# Substitutions in a minibinder against a Malvaceae S-protein homolog

The surface this binder covers is a stretch of strands and loops near the C-terminal end of an S-protein homolog from Malvaceae, where charged side chains lie beside several tyrosines. The 66-residue minibinder meets it with two helices. Every structure and binding verdict here comes from computation, and none from experiment.

Target sequence: MSSSKFNFKIHVFFLVASLARFEPSLGLYLGQRHVNIVNKLENHETLMIHCWQNSDDMGKRYLKYDEEFQSAFIDLFTFQHVNIECDMEFKDGDMTRRGHFLVYDSSHDVRTRECYKWCNWSVGTYGLYAYDEVDHKWDYEIPWPSNNRF

Starting binder sequence: DEEYRAEKRKRIHARLARAFQRAAANGGRLTRDDAPYVRHLMENDLPYLTDEQKRISREALAQPPV

Structure prediction before any mutation:
């Protein structure tokens, strides 16, 4: 472990903390971000979800109806990009629906749309719905892939 | 907020145009994948739609999807 890299990160942390003490709103700008995904499947089936933050495997989870997958992280845009990608599947009658979804991207699209600090997703039988903080409603953003014709 | 809404309008219009193109190829009937989206827009996002888009959507949704 490089001690010079560690010392630099500690100095940057203390500098930011000092500035946030004088400007509490600055701490909110640099604060924690969240991705929340709730199972709202209309058929009440269990949702399998398997997410990665960049290359870090966050573990496979099985969400019952109304259960959430939650992730919290710090996004310092100038120092690193954060992507969260998830595989999801559920039983739709005799078929299994599967998809791969980009649910957070530190590029502009996710932040501009609805993800200032909380990226809220709802998973339904038609696809993924993102909560719109500007309009205060759910937007139908991503359908399940069409290969479900099997 | 104003920039966000302009971008949202563009995304909605592009996605709706593709749904209408597919419907035109199917006798004015929306595909099974497109019908839930168009219904969602008509129920939740009317301010983003033109009068023409609303008219076409109502006509297409009155038929069973393909």

Each design is made from, and compared with, the best one so far, called the reference. All substitutions are in the binder.

## P36→L

What happens when leucine replaces the proline in helix 2?

Result: The design comes out behind in the prediction. Leucine rests against target Y126 as proline does, but binder H40 loses its hydrogen bond to the backbone of target W138. The cost may lie in disturbing this neighbor. The starting design remains the reference.

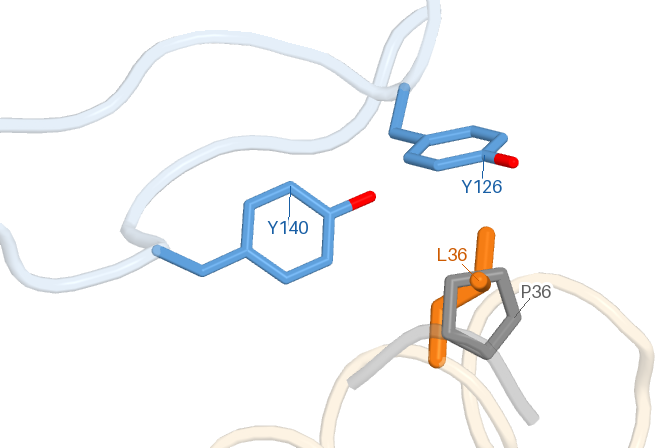
P36→L beside target Y126 and Y140, with the old side chain in gray, the new one in orange and target residues in blue. The close-ups each come from a single predicted structure, whose polar contacts are dashed; the text counts only contacts that most of the models share.

## D45→R

How does reversing this helix 2 charge affect the design?

Result: It is predicted to bind more tightly. The aspartate pairs with target K137 but sits close to the like charges of D135 and D139. Arginine forms salt bridges with target D132, D135 and D139 and lies against D135 and K137, probably turning repulsion into attraction. Nearby contacts rearrange, with binder H40 gaining a hydrogen bond to target D139. This design becomes the reference.

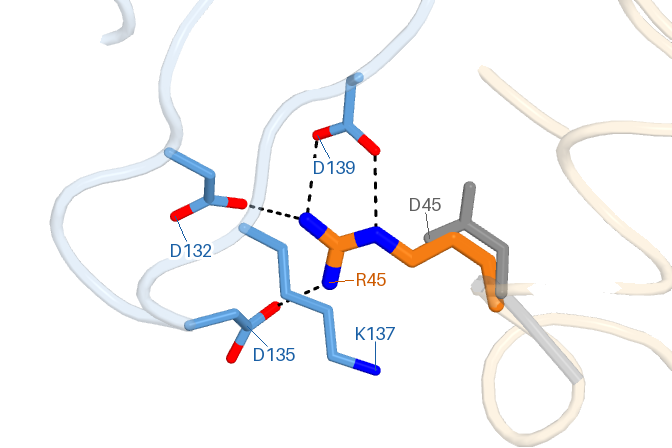
D45→R with target D132, D135, K137 and D139.

## R5→F and D33→K

What follows from a phenylalanine in helix 1 together with a lysine in helix 2?

Result: The pair is predicted to be severely damaging. In the reference, R5 forms a salt bridge with target D135, while D33 only grazes target P143 and W144. The variant has no reliable placement on the target, and neither substitution can be singled out as the cause.

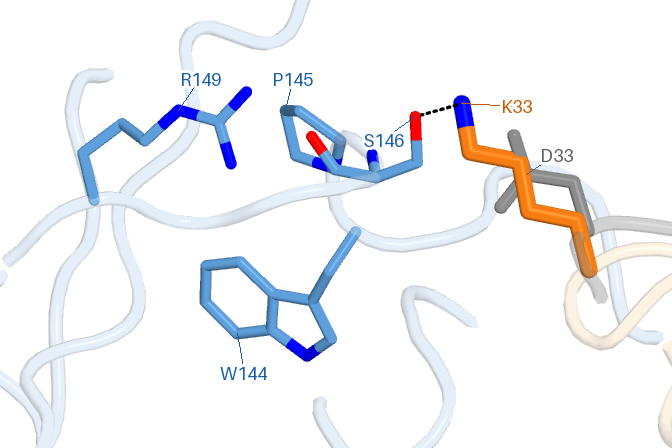
D33→K with target W144, P145, S146 and R149.

## K8→D and R45→K

How does the binder fare with aspartate in helix 1 and lysine in helix 2?

Result: It falls far behind in the prediction. Both original residues pair with target D132 and D139, and R45 also reaches D135. The new complex is too uncertain to interpret. Aspartate could be repelled by this acidic cluster, and lysine may bridge it less well than arginine, but these effects are not separated.

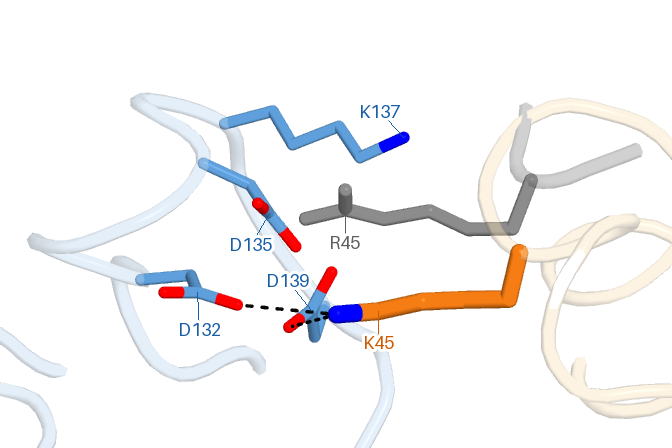
R45→K with target D132, D135, K137 and D139.

## P36→Y

What does an aromatic ring do at this helix 2 position?

Result: The substitution is predicted to be tolerated, with essentially no change. Tyrosine keeps proline's packing against target Y126 and Y140 and adds packing and a hydrogen bond with Y129. Meanwhile, binder H40 loses its bond to target D139, and binder R32 approaches the like charge of target R97. Gains and losses may cancel, and the reference keeps proline.

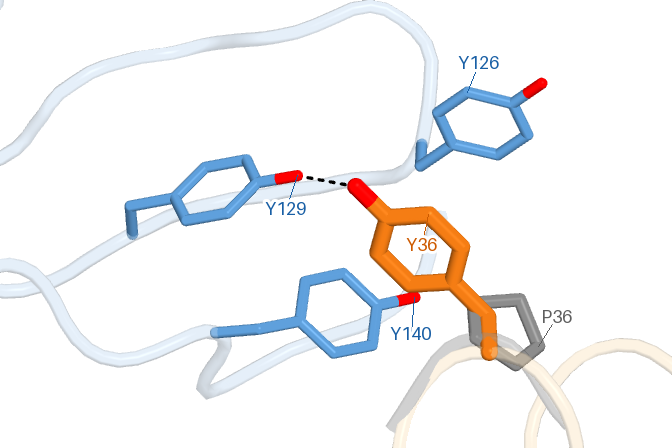
P36→Y with target Y126, Y129 and Y140.

## Y4→D

What if this helix 1 tyrosine becomes aspartate?

Result: The predicted effect is negative. Tyrosine lies across target E114, D132 and V134 and hydrogen-bonds to D132, whereas aspartate retains only the V134 contact. A short, negative side chain seems ill suited to covering this acidic spot, and Y4 stays.

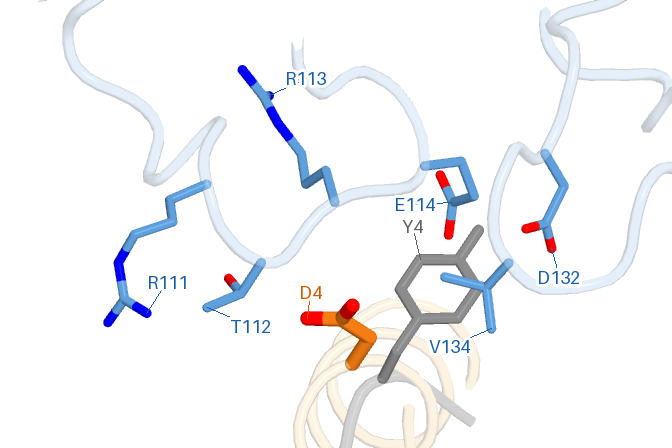
Y4→D with target R111, T112, R113, E114, D132 and V134.

## R5→A and R11→I

What comes of making two helix 1 arginines nonpolar?

Result: The design is far inferior by the score. R5 pairs with target D135, and R11 both pairs with and lies against target E114. Neither replacement holds a steady contact, and binder D1 leaves target V134. Lost charge pairing is a likely cause, though each substitution's share is unknown.

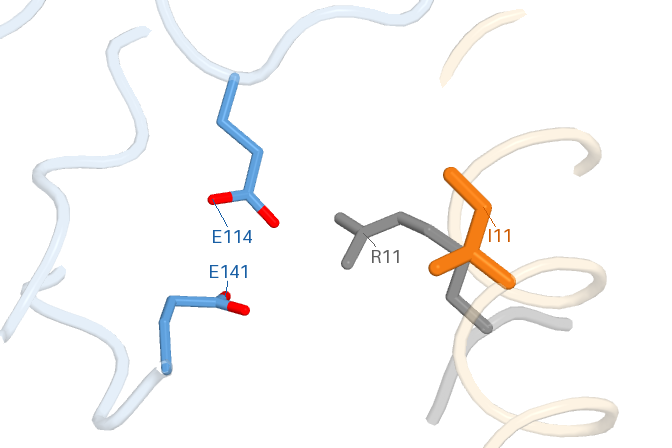
R11→I with target E114 and E141.

## H40→F

How does phenylalanine compare with histidine in helix 2?

Result: The design is predicted to bind more weakly. Phenylalanine still sits against target D139 and Y140, but lacks histidine's hydrogen bonds to D139 and the Y140 backbone. Binder R45 also loses its salt bridge to target D132, and binder N44 its backbone bond to target K137. The larger ring may displace these neighbors, and it is not kept.

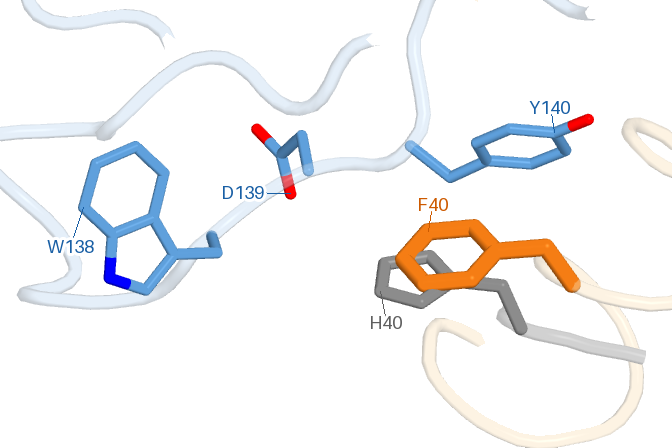
H40→F with target W138, D139 and Y140.

## R15→Q

What is the effect of a neutral amide at this helix 1 site?

Result: The substitution is predicted to be damaging. Arginine engages target E141 through both a salt bridge and a hydrogen bond to its backbone. Glutamine makes no lasting contact, presumably because it lacks the reach and the charge. R15 remains.

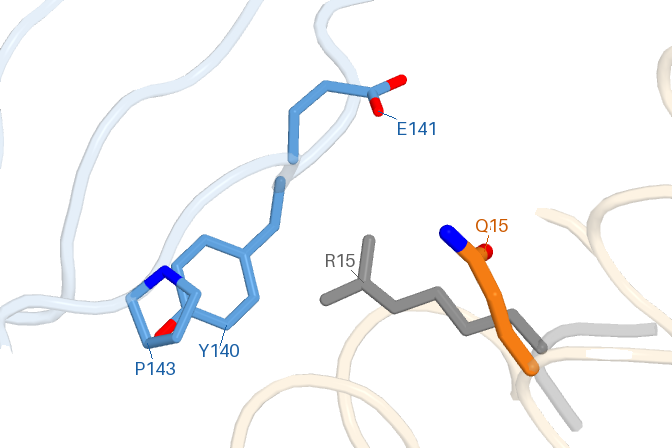
R15→Q with target Y140, E141 and P143.

## P36→L and H40→L

What do two leucines, one turn apart in helix 2, do together?

Result: The combination is predicted to be advantageous. L36 packs against target Y126 and Y140, as proline does. L40 gives up histidine's hydrogen bonds and only brushes target Y129 and Y140. Binder R15 trades its salt bridge with target E141 for a bond to the Y140 backbone.

These contacts do not readily explain the gain. Since P36→L alone falls behind in the starting design, its value appears to depend on its surroundings. Both leucines join R45 in the new reference.

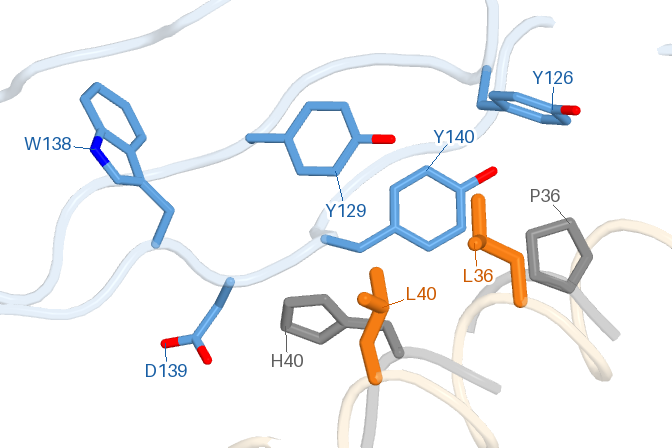
P36→L and H40→L with target Y126, Y129, W138, D139 and Y140.

## R45→N

How does asparagine perform at this helix 2 position?

Result: The predicted effect is strongly negative. Hydrogen bonds to target K137 and D139 take the place of arginine's salt bridges to D132, D135 and D139. A short, neutral side chain apparently cannot make up for a charge that spans the cluster. R45 is retained.

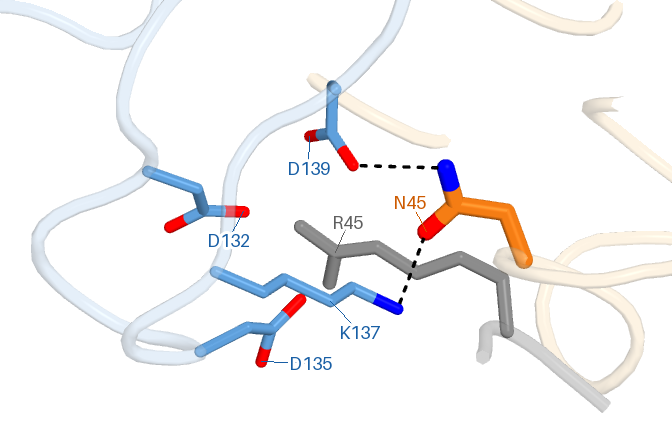
R45→N with target D132, D135, K137 and D139.

## R45→H

And how does histidine perform there?

Result: This design is predicted to bind much more weakly. No dependable binding arrangement emerges, so histidine's contacts are unknown. Being shorter than arginine and mostly uncharged at neutral pH, it probably cannot hold target D132, D135 and D139 together.

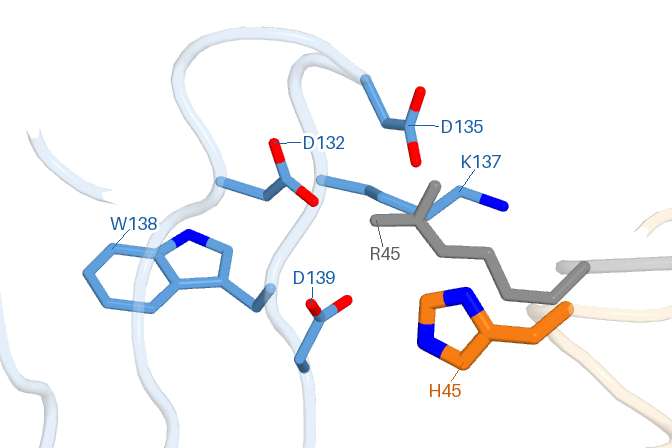
R45→H with target D132, D135, K137, W138 and D139.

## Y4→F and Y48→D

What happens when a tyrosine is replaced in each helix?

Result: The design comes out far behind in the prediction. In the reference, Y4 hydrogen-bonds to target D132 and Y48 to target D135. Phenylalanine lacks the hydroxyl, and aspartate could bring a negative charge near D135. Either might matter, but the variant's position on the target is uncertain and neither substitution is tested alone.

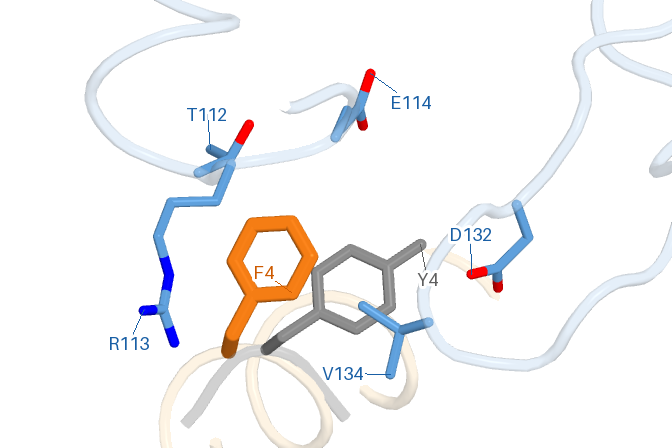
Y4→F, laid onto the earlier design's pose, with target T112, R113, E114, D132 and V134.

## R32→Q

What does removing this helix 2 charge do?

Result: By the score, the design is about level with the reference. R32 sits near the like charge of target R97, while glutamine has no steady partner. That repulsion seems to cost little, and the reference keeps R32.

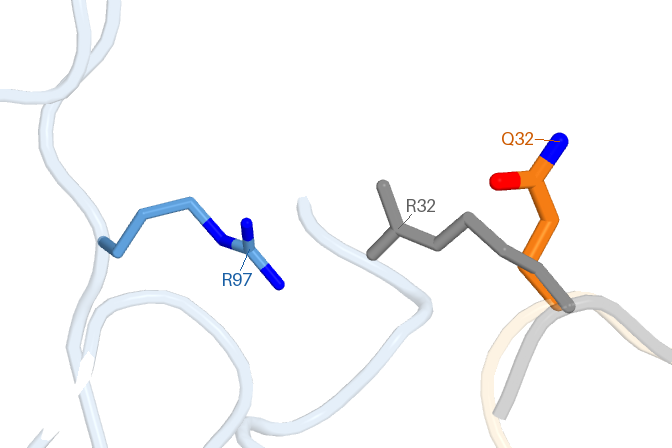
R32→Q with target R97.

## R5→Q

How does glutamine fare near the start of helix 1?

Result: The substitution is predicted to be highly damaging. It removes the charge that pairs with target D135, and the binder no longer settles convincingly on the target. This single change suggests that the salt bridge is important, and that losing R5 may contribute to the earlier results with R5→F and R5→A.

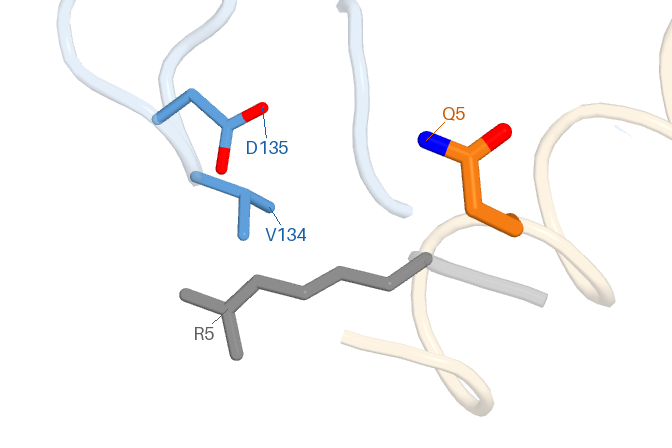
R5→Q with target V134 and D135.

## R5→L and R45→A

What if one arginine in each helix becomes nonpolar?

Result: The design is greatly inferior by the score. Both arginines pair with target D135, and R45 also with D132 and D139. Leucine and alanine cannot form salt bridges, and the modelled complex is unreliable. This agrees with the single substitutions at both sites.

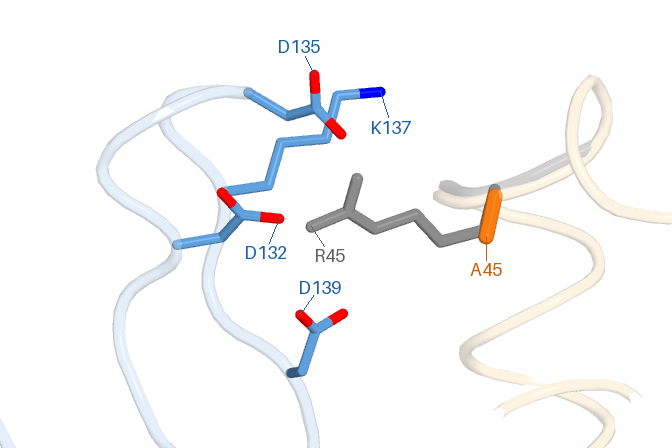
R45→A, laid onto the earlier design's pose, with target D132, D135, K137 and D139.

## L36→P

What happens if proline returns to helix 2 while L40 stays?

Result: The predicted effect is negative. Proline touches target Y126 and Y140 just as leucine does, and binder L40 even gains packing against target Y129 and D139, although binder Y4 loses touch with target R113. The contacts offer no clear explanation. The comparison does show that L36 contributes to the prediction when L40 is present, and it stays.

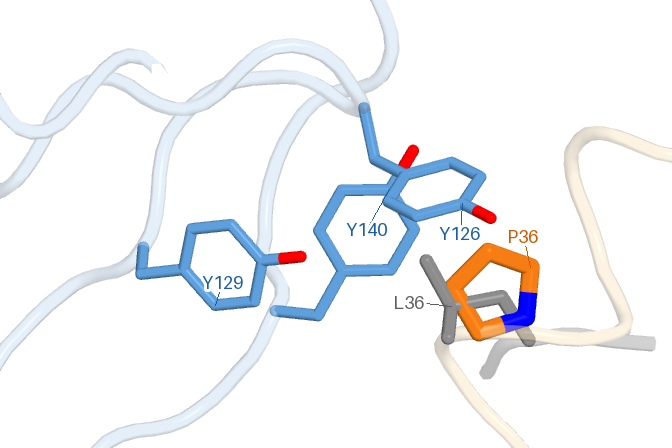
L36→P with target Y126, Y129 and Y140.

## R5→W and R45→E

How does the design respond to tryptophan in helix 1 and glutamate in helix 2?

Result: It is predicted to bind far more weakly. Neither residue can reproduce the arginines' salt bridges, and glutamate would face the like charges of target D132, D135 and D139. With no trustworthy placement, that repulsion remains an inference. Both arginines stay.

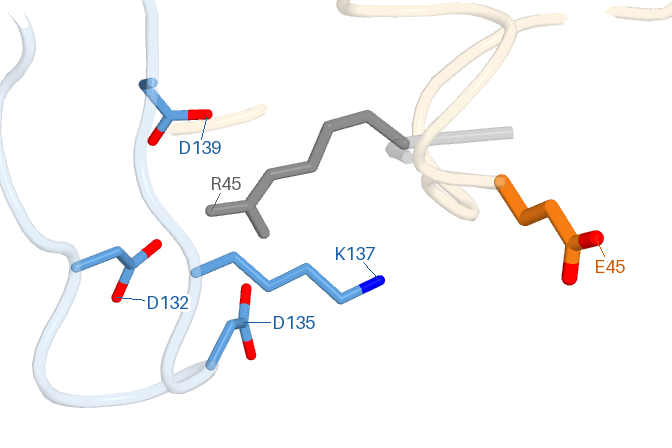
R45→E, laid onto the earlier design's pose, with target D132, D135, K137 and D139.

## N26→R

What does a positive charge do in this binder loop?

Result: The substitution is predicted to be tolerated, with no clear gain or loss. Neither asparagine nor arginine makes steady contact with the target, which probably explains the indifference. The reference keeps N26.

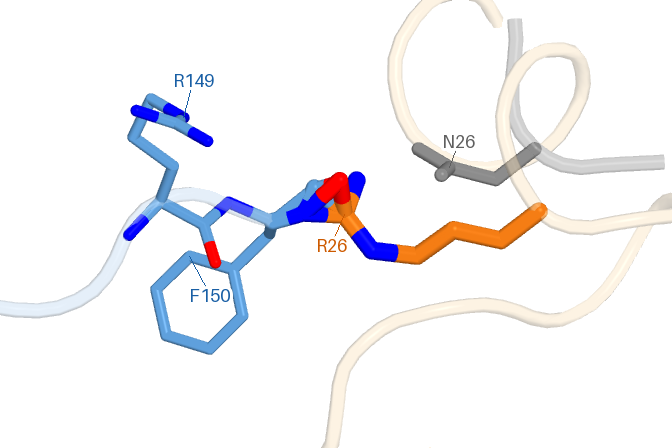
N26→R with target R149 and F150.

## The final design

The best design overall carries P36→L, H40→L and D45→R. It comes out far ahead of the start in the prediction, with a confidently modelled interface.

Final binder sequence: DEEYRAEKRKRIHARLARAFQRAAANGGRLTRDDALYVRLLMENRLPYLTDEQKRISREALAQPPV

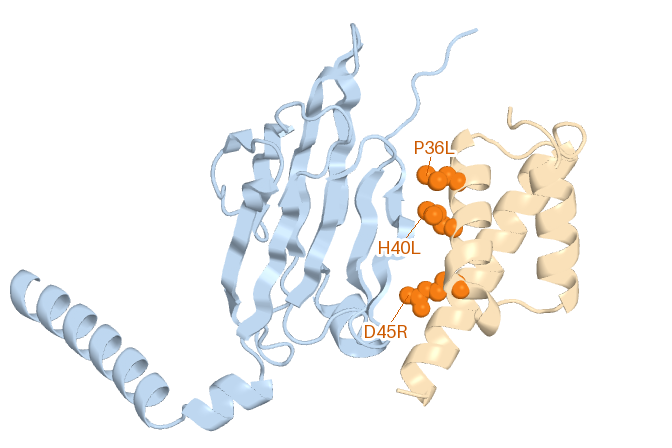
The whole final complex, with the target in pale blue, the binder in pale orange and side chains that differ from the start as orange spheres.

## What does this target want from a binder?

Above all, the predictions favor long, positive side chains facing target D132, D135 and D139. Binder R45 spans this cluster and R5 pairs with D135, and every design that replaces either arginine falls far behind. Binder K8 joins the same network, while R11 pairs with target E114, though neither is tested alone. Arginine is also preferred to glutamine at binder position 15, where it reaches the backbone of target Y140 and E141.

Tyrosine is favored over aspartate at binder position 4, covering target R113, E114 and V134 and bonding to D132. Binder Y48 bonds to target D135, but its separate value is unknown. Beside target Y126, Y129 and Y140, the predictions favor leucines at binder positions 36 and 40 as a pair. Binder positions 26 and 32 are indifferent to the substitutions tried.

The predictions argue against acidic or neutral replacements for the basic residues facing the aspartate cluster, and against phenylalanine at binder position 40. They also caution against judging a side chain in isolation, since leucine at position 36 falls behind in one setting and comes out ahead in another.